The binder covers a surface formed by two helices and their neighboring loops on a carrier domain-containing protein from Nocardia. Hydrophobic side chains lie among arginines and glutamates there, offering an antibody Fv both packing surfaces and charged partners.

Target sequence: MTGVHSDVAQRVRQLVAAMAPEPGETEDDRRLVEDLGFDSLRLMELTVVLERAFGLPRYRPEQVAGVLRVGDVIALIERTLS

Starting Fv: VH: QVQLVQSGAEVKKPGSSVKVSCKASGYTFTSSSISWVRQAPGQGLEWIGGIIPKFDRTNYNAKFQGRVTITVDKSTTTAYMELSSLRSEDTAVYFCARSYGGASPGWMDVWGQGTTVTVSS VL: DIQMTQSPSSLSASVGDRVTITCKASQSVDVLLAWYQQKPGKAPKFLIYAADILHSGVPDRFSGSGSGTDFTLTISSLQPEDFATYFCQQGLSKTPTFGQGTKLEIK

The predicted pose of the binder on its target:
């Protein structure tokens, strides 16, 4: 197995999969809006869940502006925790 | 205001079917899911199944698979739950609720008033 | 299916008391845990999501905590309108499941 195995990545994928409006796989290249069906309300709820799950301070809008895919979420959280 | 209004109480004989309606208003009907949850007298809550109106996709609790059909009519923003082969154990209050779509229904933030279904001989 | 077990099944308390209700999952549900309040003859009312986030309009005397398998709902100073049955619910799996409920009665 050669993919990302981190506890962060696995946990993010599981949480995104549980919350995604569009049923489907939550591979890192999946786009949150276009592929997984999130709208602004559901993205806010996802953000709250992820912040709670990882014990993070509340992200400001500019911190998440470039977060479009599942992999971007993982990278953001890993960066915040480092 | 977001509102779910259900059809009225039903009294049914064993072996028959019941179809409960749930009219949604005050939000974009296709932006979320509808779940159905029941509560037998003096008992807890049991998820029956749900539907994602945008994709017309259903998920059912395995306990009810084969006896339940959940549908929507987008033009009237109404969801329906039909339960067949009724038994006395199906006597309960049936609620519809707004929930997430996707692999998990998530949590249910708006609930209908409930529909009492009584199954007796 | 993930089994949700609440404790206690019922309790009696007085106005002003601090009340704690627990919920245990048979396997991890991460933070995907909600709490509901239900009064007799009424639909459940959404209180808390993501284990500890209050739904809009819920008084701040309600709080939640926990992650993984062990969760707690706390009412810091019980009010007359808080006498009800409380349910936890996991939202992780394809089949959401509820705890059996905790009935909170006036002493």
């Amino acid at each position: 197995m050669t993919g990302v195995h981190s506890d962060v990545a696995q946990r993010v994928r599981q949480l995104v999969a549980a919350m995604a409006p569009e049923p489907g796989e939550t591979e890192d290249d999946r786009r949150l809006v276009e592929d997984l069906g999130f709208d602004s309300l559901r993205l806010m709820e996802l953000t709250v869940v992820l912040e709670r799950a990882f014990g993070l301070p509340r992200y400001r809008p500019e911190q998440v502006a470039g977060v479009l895919r599942v992999g971007d979420v993982i990278a953001l959280i890993e960066r915040t925790l480092s | 205001q977001v509102q779910l209004v259900q059809s009225g109480a039903e009294v049914k004989k064993p072996g028959s079917s019941v179809k409960v309606s749930c009219k949604a208003s005050g939000y974009t009907f296709t932006s979320s899911s509808i779940s159905w949850v029941r509560q037998a007298p003096g008992q807890g809550l049991e998820w029956i199944g749900g539907i994602i109106p945008k994709f017309d996709r259903t998920n059912y609790n395995a306990k009810f698979q084969g006896r339940v059909t959940i549908t929507v009519d987008k033009s009237t923003t109404t969801a329906y739950m039909e339960l067949s082969s009724l038994r006395s154990e199906d006597t309960a209050v049936y609620f519809c609720a707004r929930s997430y779509g996707g692999a998990s229904p998530g949590w249910m933030d708006v609930w209908g008033q409930g529909t009492t279904v009584t199954v007796s001989s | 299916d993930i089994q949700m077990t609440q404790s206690p099944s019922s309790l009696s308390a007085s106005v002003g008391d601090r009340v704690t209700i627990t919920c245990k999952a048979s396997q991890s549900v991460d933070v995907l845990l909600a709490w509901y309040q239900q009064k007799p003859g009424k639909a459940p009312k959404f209180l808390i999501y993501a284990a500890d986030i209050l739904h809009s309009g819920v008084p701040d005397r309600f709080s939640g905590s926990g992650s993984g398998t062990d969760f707690t709902l706390t009412i810091s100073s019980l009010q007359p309108e808080d006498f009800a049955t409380y349910f936890c619910q996991q939202g992780l799996s394809k089949t959401p499941t509820f705890g059996q409920g905790t009935k909170l009665e006036i002493k």

Binder residues are marked HC (heavy chain) or LC (light chain) and numbered sequentially along each chain; unmarked residues belong to the target. All structures and binding effects here are computed predictions, not experimental findings.

## Trial 1

HC S99D, G101S and G106L alter CDR-H3 of the starting design. HC S99 grazes R42, HC G101 grazes A20 and P21, and HC G106 makes no lasting contact. In the model, the replacements seem to enhance affinity, and they enter the running best.

HC L106 packs against M19 and HC S101 forms a backbone hydrogen bond to R42, although HC Y100 stops packing against R42. Covering methionine with leucine plausibly helps, but the individual effects are not separated.

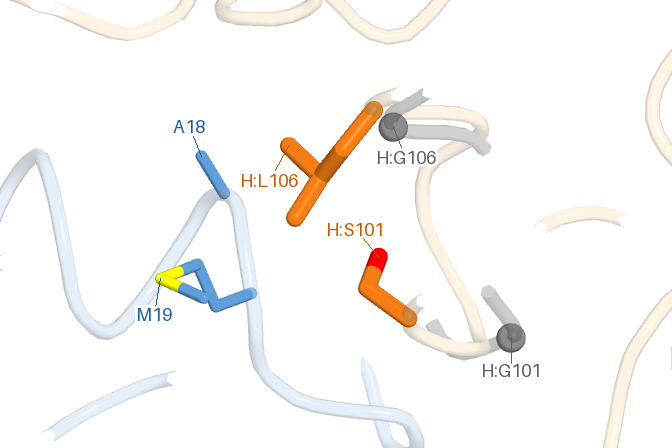
HC G101S and G106L near A18 and M19, with old side chains gray, new ones orange and target residues blue. In every panel, a dashed line is a polar contact in that particular model; the discussion ignores those that don't recur across predictions.

## Trial 2

HC Y100H replaces a tyrosine that now only brushes E45. This change is expected to raise affinity for the target and is carried forward.

The histidine packs against E45 and hydrogen-bonds to it, while its backbone bonds to R42. The smaller polar ring may fit more easily beside these charged residues.

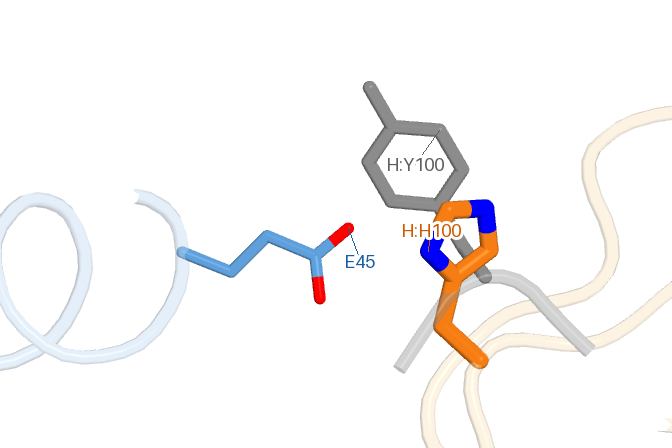
HC Y100H beside E45.

## Trial 3

HC S31R changes a CDR-H1 serine with no stable target contact. With this replacement, the predicted association seems to hold, and the running best is unchanged.

The arginine only skims D39 and R42, probably too loosely for its charge to matter.

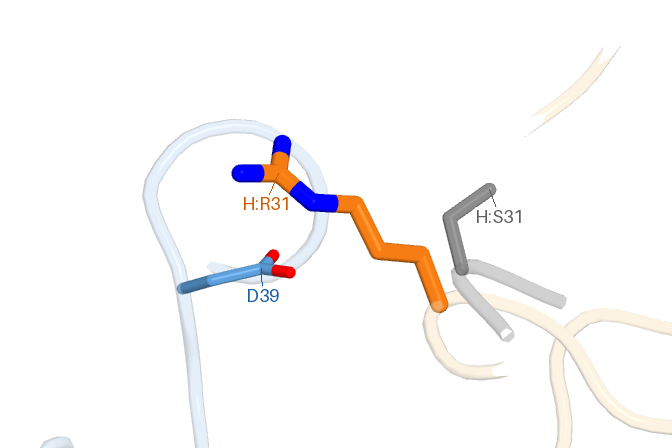
HC S31R near D39.

## Trial 4

HC H100G, A103S and S104R come together. HC H100 engages R42 and E45, HC A103 makes backbone hydrogen bonds with A18 and A20, and HC S104 grazes A18. The set seems to diminish predicted affinity greatly and is discarded.

HC R104 packs against A18, but HC G100 loses its contacts and HC S103 lacks the backbone bonds. Glycine may both empty the site beside E45 and loosen the loop.

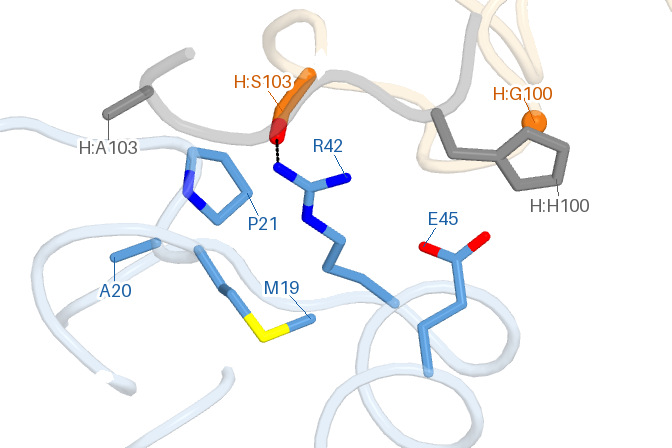
HC A103S and H100G with M19, A20, P21, R42 and E45.

## Trial 5

This trial combines HC F55L, HC S101I and LC L92V. The old residues respectively pack against E22, bond through the backbone to R42, and brush Q14 and A18. The combination is expected to lower affinity and is not kept.

HC I101 retains the bond and adds packing against P21. However, HC L55 and LC V92 scarcely reach the target, and HC W107 loses its packing against E45 and V49. The losses may outweigh the gain.

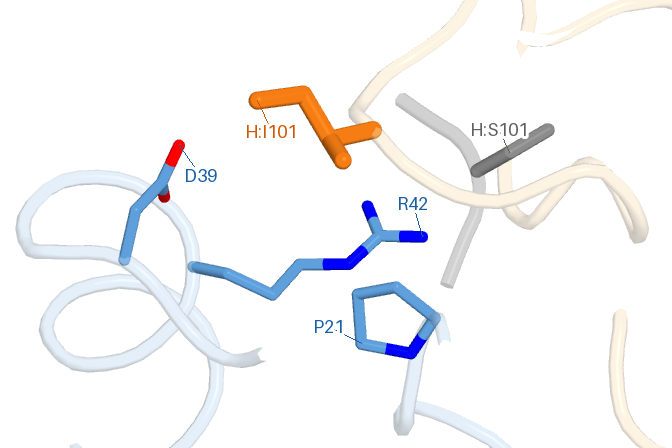
HC S101I with P21, D39 and R42.

## Trial 6

HC L106F, LC L32F and LC I53T replace residues that respectively rest on M19, rest on L15 and V49, and graze V48. With these replacements, the modelled association seems to deteriorate sharply, so the running best stands.

LC F32 adds M19 to its contacts and LC T53 brushes R52, but HC F106 no longer holds the target. Two larger rings may be too much for the space around M19.

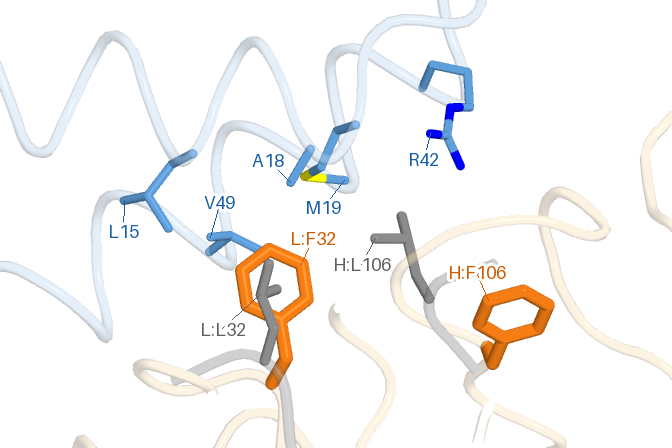
LC L32F and HC L106F around L15, M19 and V49.

## Trial 7

The replacements are HC F55H, R57F and G102F. HC F55 lies against E22, while HC R57 forms a salt bridge with E22, bonds to the P21 backbone and touches P23. HC G102 skims A18 through P21, and R42. The set seems to diminish computed affinity and is dropped.

HC H55 hydrogen-bonds to E22 and HC F102 packs against P21, but HC F57 keeps only the P23 contact. A hydrogen bond may be poor compensation for the lost charge pair.

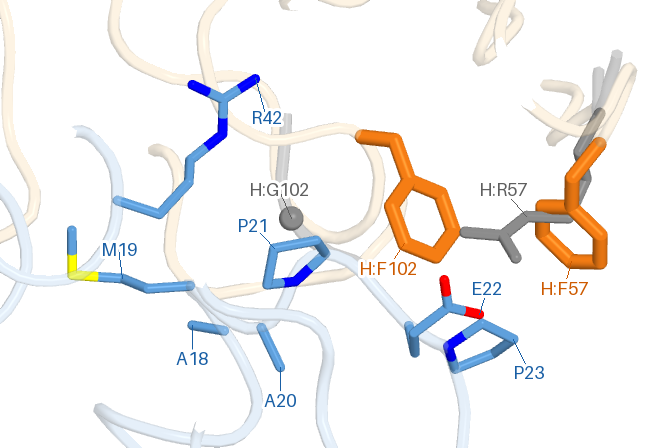
HC G102F and R57F near P21, E22 and P23.

## Trial 8

HC P53I, H100T and W107G accompany LC L92F. HC P53 has no lasting contact, HC H100 engages R42 and E45, HC W107 covers E45 and V49, and LC L92 grazes Q14 and A18. These replacements are expected to raise affinity, and all four join the running best.

HC T100 preserves the hydrogen bonds and adds packing against L41, as suits a side chain bearing both hydroxyl and methyl groups. LC F92 lies against Q14 and A18. HC I53 and G107 make no stable contact, but HC P105 now reaches M19 and HC L106 reaches E45. Removing tryptophan may let the loop settle differently, though no replacement can be credited alone.

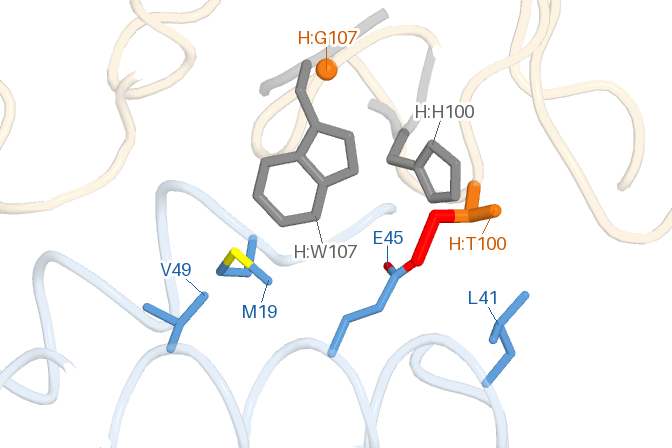
HC H100T and W107G with M19, L41, E45 and V49.

## Trial 9

HC S33A and T100Y are combined with LC G91A and F92L. HC S33 brushes R42 and LC G91 brushes A18; HC T100 engages L41, R42 and E45, and LC F92 covers Q14 and A18. With this set, the predicted association seems to deteriorate greatly, and nothing is retained.

HC Y100 keeps the hydrogen bonds but not the packing against L41, and LC L92 packs only against Q14. Reduced hydrophobic contact is a plausible cause.

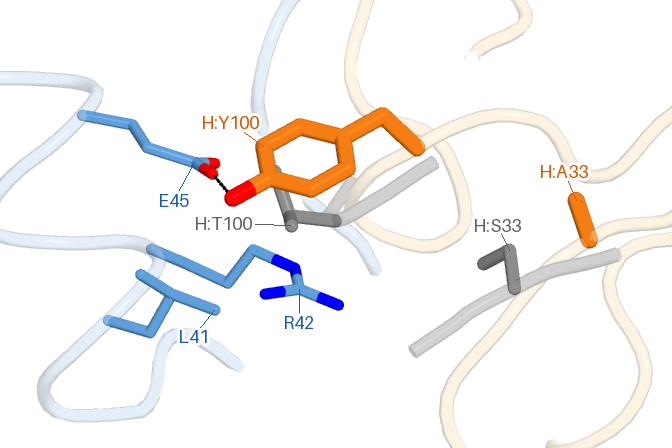
HC T100Y and S33A with L41, R42 and E45.

## Trial 10

HC R57N, LC V31D and LC F92Y change, respectively, the salt-bridge partner of E22, a valine against R52 and A53, and the ring on Q14 and A18. They seem to diminish predicted affinity severely and are discarded.

The variant cannot be placed reliably on the target, so its contacts are unknown. Losing a charge pair while making two packing residues more polar could be responsible.

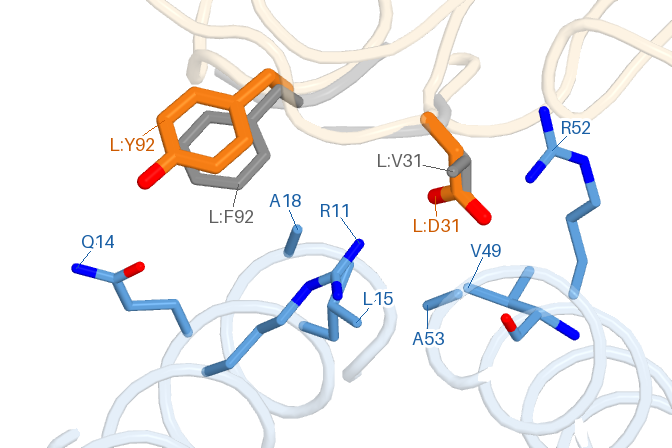
LC V31D and F92Y, overlaid on the earlier pose, near Q14, A18, R52 and A53.

## Trial 11

HC T100P, A103S and L106G come with LC F92L. HC T100 contacts L41, R42 and E45, HC A103 now has no stable partner, HC L106 covers M19 and E45, and LC F92 covers Q14 and A18. The set is expected to lower affinity greatly and is not adopted.

HC S103 bonds to the A18 backbone, but HC P100 loses the hydrogen bonds, HC G106 loses its packing, and LC L92 gives up A18. Proline has neither a hydroxyl nor a backbone NH, and probably suits this site poorly.

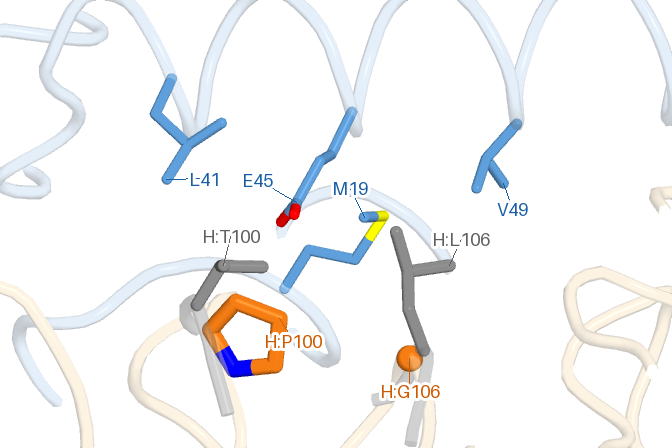
HC T100P and L106G with M19, L41, E45 and V49.

## Trial 12

HC T100H alone replaces the threonine that engages L41, R42 and E45. With histidine restored, the computed association seems to hold; the running best keeps threonine.

The histidine now only grazes E45, so the contacts do not explain the tie. It suggests that the gain in trial 8 owes much to the other replacements.

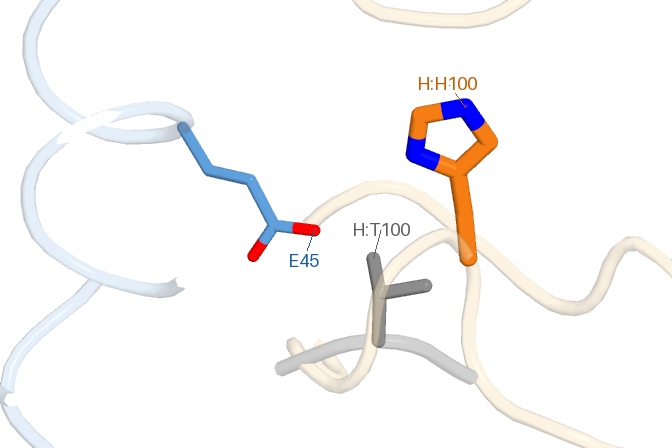
HC T100H beside E45.

## Trial 13

HC L106V, LC D52W and LC F92L replace the leucine on M19 and E45, the aspartate salt-bridged to R52, and the ring on Q14 and A18. Together they seem to diminish modelled affinity steeply, and the running best stands.

HC V106 no longer packs against M19, nor LC L92 against A18. LC W52 lies against R52 but cannot pair with its charge. Any of these losses could contribute.

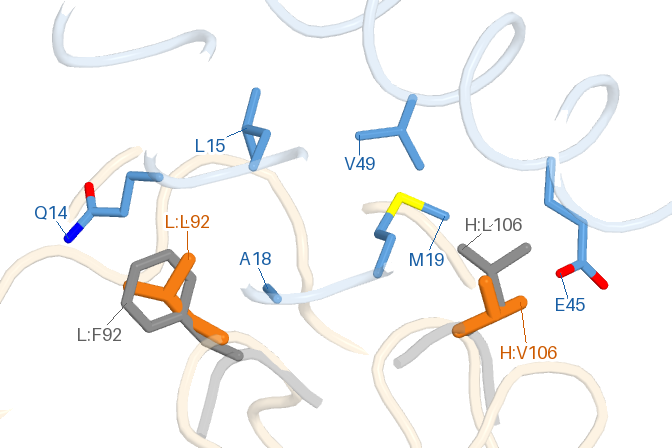
HC L106V and LC F92L near Q14, A18, M19 and E45.

## Trial 14

LC T95P changes a CDR-L3 residue without a lasting target contact. It is expected to leave affinity intact and is not carried forward.

Proline likewise stays clear of the target, which probably explains the tolerance.

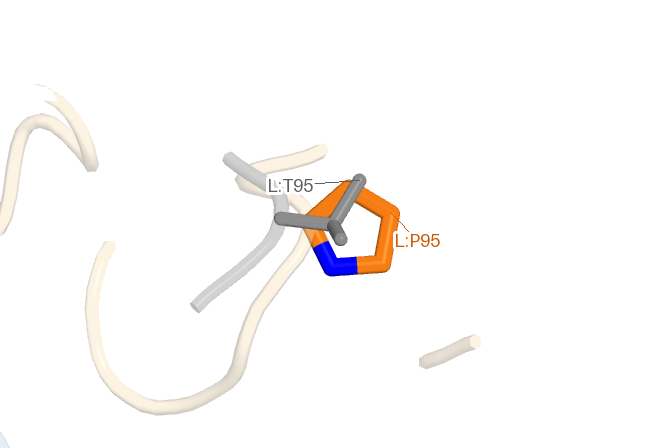
LC T95P, with no target residue close enough to draw.

## Trial 15

HC S32R replaces a serine that lightly touches R42. With arginine here, the predicted association seems to hold, leaving the running best unchanged.

HC R32 packs against L41 while HC T100 ceases to, so one contact may simply substitute for another.

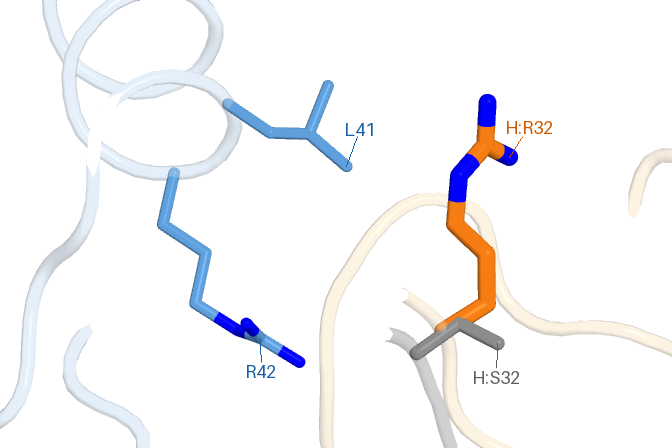
HC S32R with L41 and R42.

## What the target favors

The best design comes from trial 8 and is predicted to bind far better than the start. It carries HC P53I, S99D, Y100T, G101S, G106L and W107G, together with LC L92F.

Final sequence: VH: QVQLVQSGAEVKKPGSSVKVSCKASGYTFTSSSISWVRQAPGQGLEWIGGIIIKFDRTNYNAKFQGRVTITVDKSTTTAYMELSSLRSEDTAVYFCARDTSGASPLGMDVWGQGTTVTVSS VL: DIQMTQSPSSLSASVGDRVTITCKASQSVDVLLAWYQQKPGKAPKFLIYAADILHSGVPDRFSGSGSGTDFTLTISSLQPEDFATYFCQQGFSKTPTFGQGTKLEIK

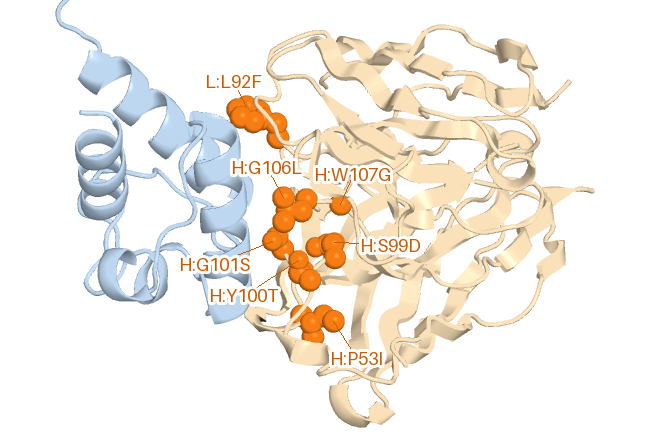
The final complex, with the target pale blue, the binder pale orange and side chains that differ from the start as orange spheres.

The predictions favor fitted hydrophobic contacts: leucine at HC 106 against M19 and E45, leucine at LC 32 against L15, M19 and V49, phenylalanine at LC 92 against Q14 and A18, and valine at LC 31 against R52 and A53. They also favor complementary charges, with HC R57 opposite E22 and LC D52 opposite R52. These preferences are inferred from grouped replacements. The most direct evidence concerns HC 100, beside E45, where histidine outperforms tyrosine and threonine does about as well as histidine.

Designs fare worse in the predictions when their changes include removing either salt bridge, placing glycine or proline at HC 100, shrinking LC 92, or making HC 106 larger or smaller than leucine. Arginine at HC 31 or 32 and proline at LC 95 are tolerated but bring no expected gain.